# Fitting a helical minibinder to a charge-rimmed patch on endA

How should a small helical protein cover exposed nonpolar side chains when they are ringed by both acids and bases? Burying the greasy surface is favorable, but stripping water from the neighboring charges costs energy unless they find partners. That was the problem at this site on the tRNA-splicing endonuclease (endA) of Methanosarcina mazei.

Target sequence: MNLLKTQLKGDRVLAGKEAVAELYKTGYFGRPKDDGLELSLVEAAYLQSRGKLDIELEGKLLGFRAFFEQASLRQQNFELKYIVYKDLKERGYYVQPSAADFRVYPRGSHPGKSAAKIFVHVLSERQPLSVKLLQESVASAENVHKQFILAVVDEESDLTFYEIKSASPKGEMPEPFPAVKADATFLEDRVIAWDAEASGALYSRGFYGKMLDPERLQLSLVESLYLFSRGVIVVRDRKGKIFSFDEFVEKASEIEGSFLRKYSAYKALRDSGHVVKTGFKFGTHFRVYRKVESIEKIPHSEYLVNVIPEDYEFRLPVMSGAVRLANSVRKRMLFAVEKGEEVEYLDIGRVKM

Starting binder, 81 residues: SPEVQEEIQKLLKEIQDLAKRAQEMGDPRAARLVQFIARTIKLFLERLLETGDELLLELAKQYIKRLEQRVKQLEQQAEEG

The binder met the target with its second and third helices. Each mutant was built on, and compared with, the best design up to that point, called the working design. All structures and outcomes here were computed from predicted interfaces, and none was measured.

## L59Y

Binder L59, on helix 3, rested against target I242. With tyrosine there, the modelled interface deteriorated sharply. The mutant could not be placed reliably, so its contacts were uninformative, though a larger, rigid ring with a hydroxyl may have fitted poorly in leucine's space.

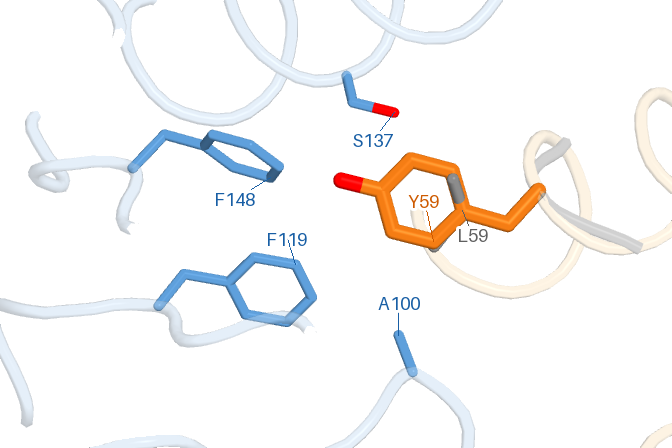
L59Y is shown with target A100, F119, S137 and F148, with the old side chain gray, the new one orange and target residues blue. Each close-up shows one of several predicted models, with close polar atoms joined by dashes; some don't hold up in repeat predictions, and the text doesn't count them.

## I37L and L55F

Binder I37 lay against target F245 and D246, while binder L55 only grazed target K181. The double mutant came out far behind in the prediction. It had no dependable pose, and neither mutation could be blamed individually.

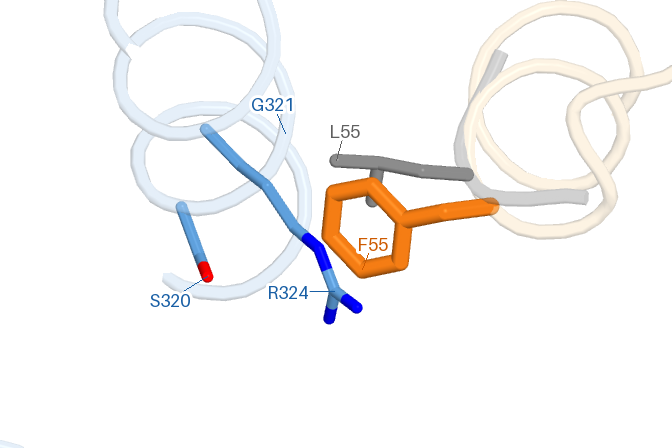
L55F is shown with target S320, G321 and R324.

## I37L, T40A and Y63F

All three binder residues touched target F245. I37 also met target D246, T40 met target S229, and Y63 met target F228 and S244. The modelled interface deteriorated.

L37 and F63 kept the same partners, but A40 no longer reached S229, which instead formed a backbone hydrogen bond with binder F44. Alanine may have left position 40 underfilled, although this mutant did not isolate that effect.

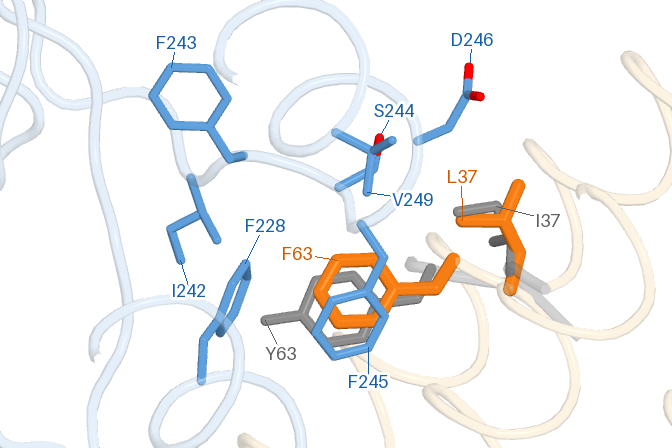
Y63F and I37L are shown with target F228, S244, F245, D246 and V249.

## L55F

Binder L55, with its glancing contact to target K181, was next mutated alone. The prediction came out about level, and the starting sequence remained the working design. F55 reached target I242 while binder R66 stopped leaning on target S244, perhaps an even trade.

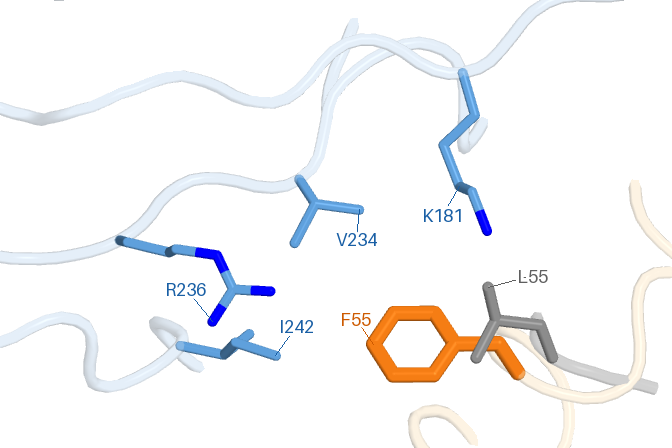
L55F is shown with target K181, V234, R236 and I242.

## T40I and Y63F

Binder T40 sat against target S229 and F245, and binder Y63 against target F228, S244 and F245. The modelled interface improved, and both mutations were carried forward.

I40 kept threonine's partners and added target L225, which binder F36 ceased to touch. F63 kept tyrosine's contacts. Isoleucine is branched like threonine but larger and wholly nonpolar, so it plausibly filled this greasy spot better. That reading also fitted the alanine mutant, though removing the tyrosine hydroxyl may have contributed.

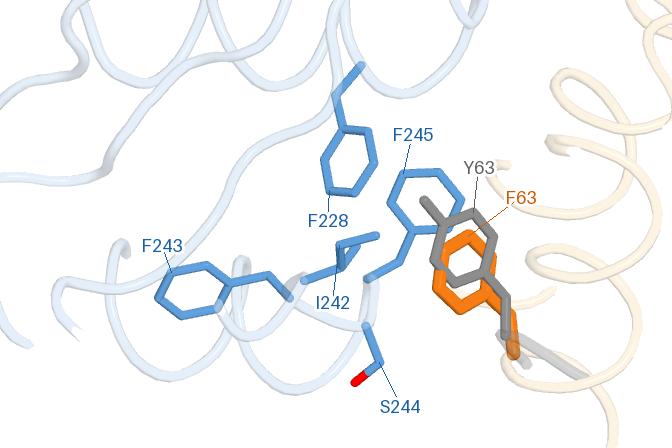
Y63F is shown with target F228, I242, F243, S244 and F245.

## I37L, I40V and F44L

These helix 2 residues converged on target F245. Beyond it, I37 touched target D246 and V249, I40 touched target L225 and S229, and F44 touched target G231. In the prediction, the mutant fell far behind. No trustworthy pose emerged; shrinking two neighboring side chains together may have removed too much cover from F245.

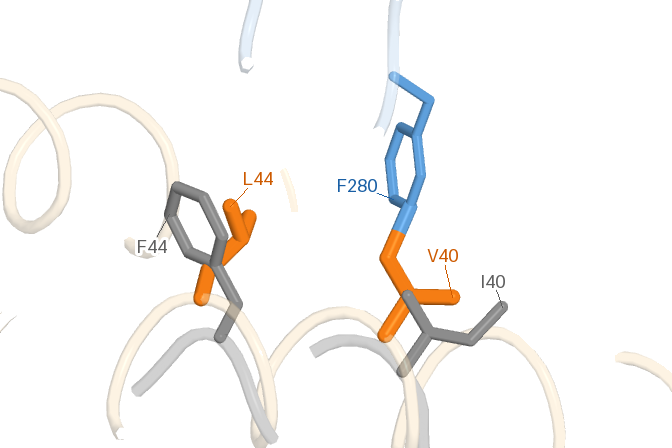
I40V and F44L are shown with target F280.

## M25L, I37L, L43E, E50Y and L67M

Binder L43 lay along target R230, and binder I37 touched target F245, D246 and V249. Binder M25, E50 and L67 had no consistent target partners. This mutant came out ahead in the prediction, and all five mutations entered the working design.

E43 formed salt bridges with target R230 and K267, although it also approached the acidic target D271. L37 kept isoleucine's partners, and the other three stayed off the interface. Elsewhere, binder F36 regained target L225, binder D53 met target K181, and binder R32 neared the like-charged target R261. Binder R39 lost its salt bridge to target E341, and binder F44 left target G231. Placing an acid between two bases was an appealing explanation, but five simultaneous mutations left the credit unassigned.

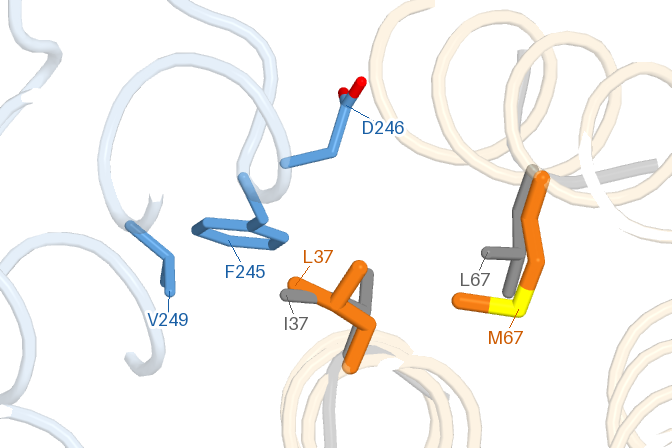
I37L and L67M are shown with target F245, D246 and V249.

## Q35R

Binder Q35, on helix 2, had no lasting contact with the target. Arginine left the modelled interface essentially unchanged and was not kept. It found no partner either, although binder R66 settled against target S244.

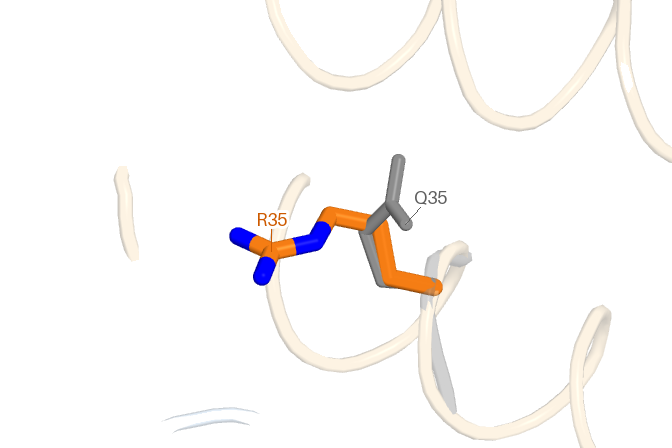
Q35R is shown, with no target residue near enough to draw.

## R39M and L49M

Binder R39 leaned on target E341, whereas binder L49 had no regular partner. The mutant finished roughly level in the prediction and was set aside. M39 shifted onto target Y263 and K267, and M49 remained unengaged. The new packing may simply have compensated for the old.

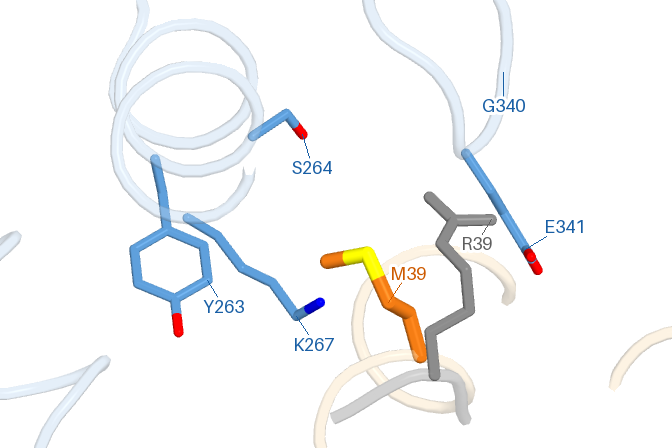
R39M is shown with target Y263, S264, K267, G340 and E341.

## R47Q

Binder R47 lay against target R230, bringing two positive charges together. Substituting glutamine made little difference to the modelled interface, so arginine stayed. Q47 preserved the packing without the charge, suggesting that this repulsion had not been a major net cost.

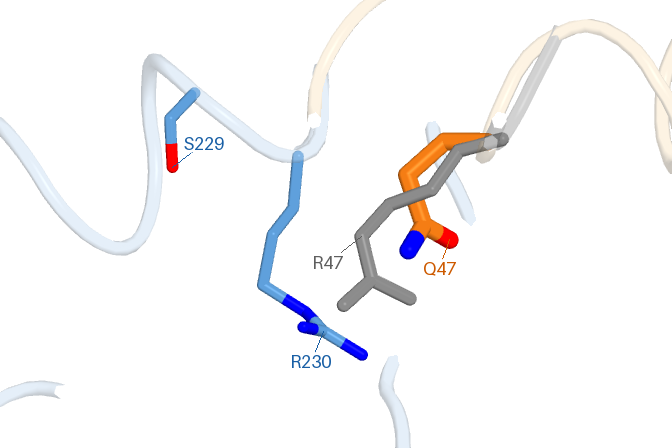
R47Q is shown with target S229 and R230.

## Q23K and R39L

Binder Q23, on helix 1, made no persistent target contact, and binder R39 touched target E341. The pair came out about even in the prediction and was not retained. K23 found no partner, while L39 still touched E341. Binder E43 lost its salt bridge to target K267, possibly offset by gains such as binder R47 meeting target P176.

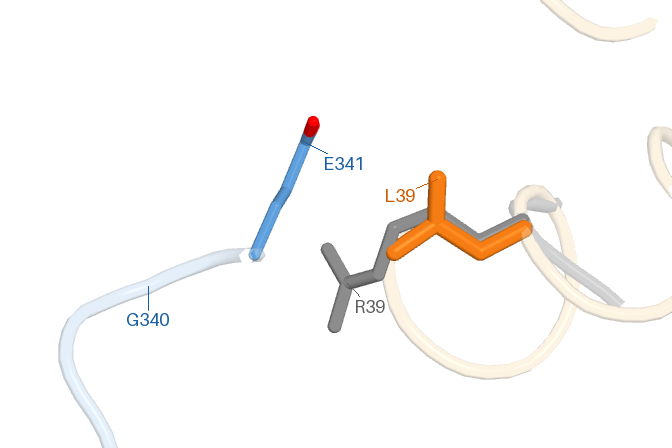
R39L is shown with target G340 and E341.

## L55F on the working design

Binder L55 still only brushed target K181. With phenylalanine there, the modelled interface improved slightly, and the mutation was kept. F55 now touched both target K181 and I242, with no contact lost elsewhere. That broader coverage might explain why a previously neutral mutation helped a little in this background.

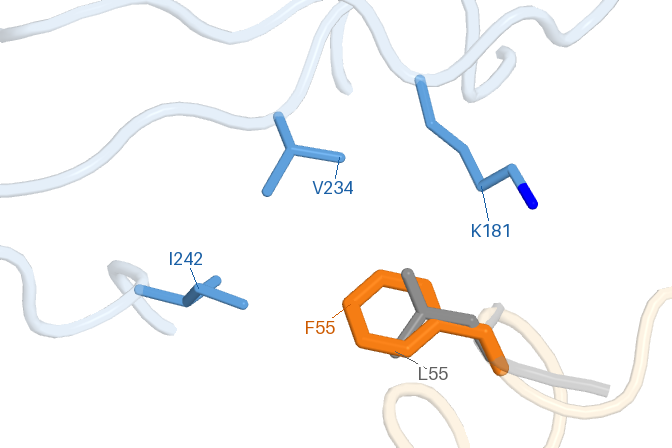
L55F is shown with target K181, V234 and I242.

## R39L

Binder R39, still against target E341, was changed to leucine alone. The modelled interface deteriorated severely, and no reliable pose was found. The contacts did not explain this, since both leucine and methionine had been tolerated here in other combinations.

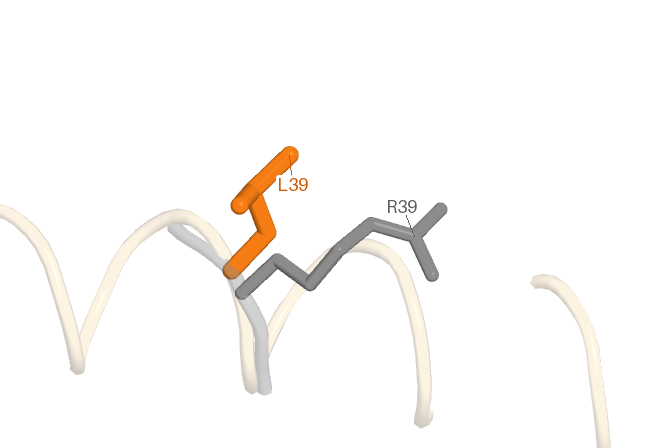
R39L is shown, with no target residue near enough to draw.

## Q73R

Binder Q73, on helix 3, lacked a steady target partner. The arginine mutant came out slightly ahead in the prediction and became the working design. R73 made no regular contact either, and binder F63 lost touch with target F228, so the contacts offered no reason for the gain.

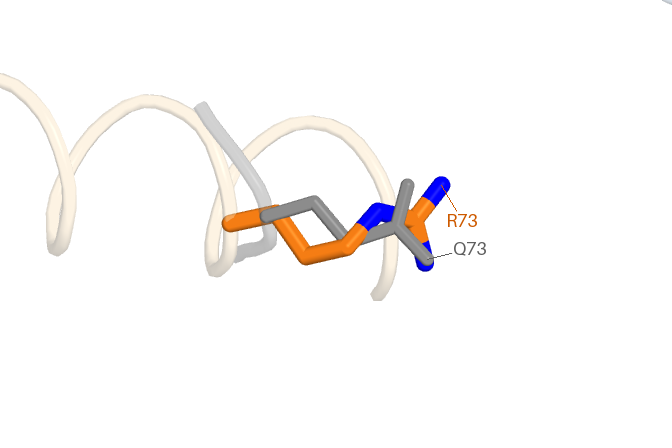
Q73R is shown, with no target residue near enough to draw.

## R66K

Binder R66 hydrogen-bonded to target S244 and formed salt bridges with target D246 and E247. With lysine, the modelled interface held about steady, and the mutation was not adopted. K66 kept the E247 bridge and rested on S244, near the positive target K241. Either base seemed adequate beside these acids.

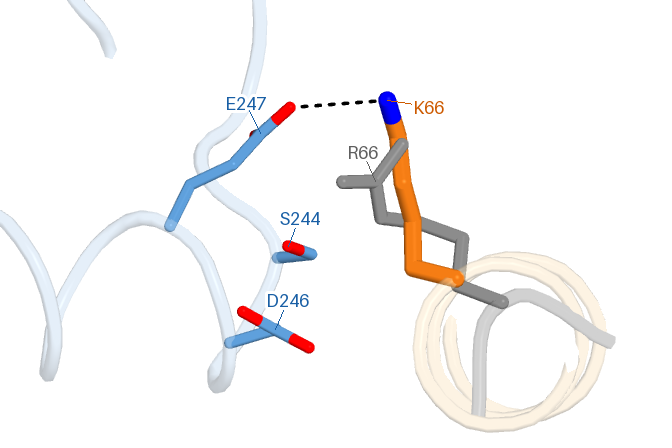
R66K is shown with target S244, D246 and E247.

## R47E

Binder R47 still lay beside target R230 and by now also formed a salt bridge with target E175. Reversing its charge put the mutant far behind in the prediction.

The binder took a different pose, with E47 against target R31 and S98 and hydrogen-bonded to S98 and the backbone of target A99. Since neutral glutamine had been tolerated earlier, introducing an acid near target E175 may have mattered more than losing arginine.

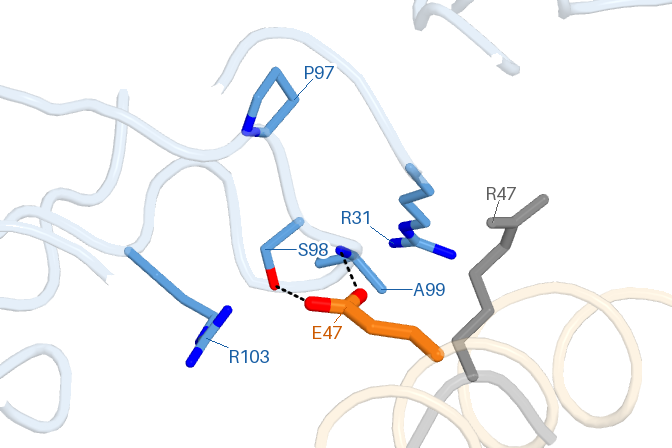
R47E is shown with target R31, P97, S98, A99 and R103.

## The final design

The best design overall carried M25L, I37L, T40I, L43E, E50Y, L55F, Y63F, L67M and Q73R. It came out far ahead of the start in the prediction, with a confidently modelled interface.

Final sequence: SPEVQEEIQKLLKEIQDLAKRAQELGDPRAARLVQFLARIIKEFLERLLYTGDEFLLELAKQFIKRMEQRVKRLEQQAEEG

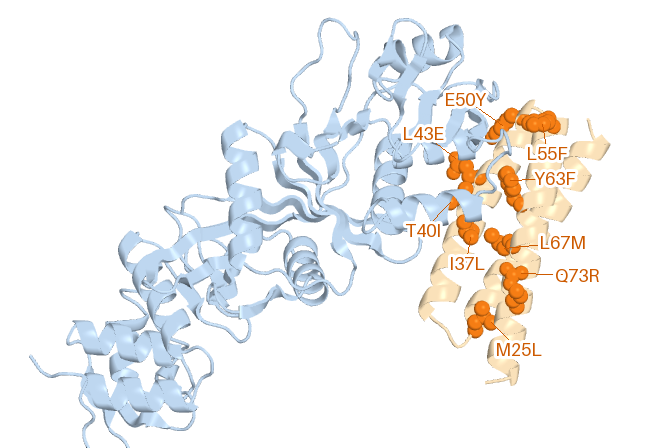
The final complex is shown with the target pale blue, the binder pale orange and side chains that differ from the start as orange spheres.

## What this target wanted from a binder

The predictions favored a well-filled nonpolar center. Binder L37, I40, I41, F44 and F63 surrounded target F245, while binder F36 covered target L225, V249, L260 and Y263. Isoleucine appeared to suit position 40, and either leucine or isoleucine could serve at 37. Alongside them, binder F55 and L59 covered target I242.

At the rim, the favored designs matched charges locally. An acid at binder position 43 faced target R230 and K267, and bases at 66 and 70 faced the acidic patch of target D246 and E247. Binder R32, R47 and D53 paired with target E338, E175 and K181, respectively.

The predictions argued against tyrosine at binder position 59, an acid at 47, and combinations that shrank position 40, with or without 44. Leucine at 39 was risky, being neutral in one mutant and very costly in another, so a mutation's effect was worth checking again whenever the surrounding sequence changed.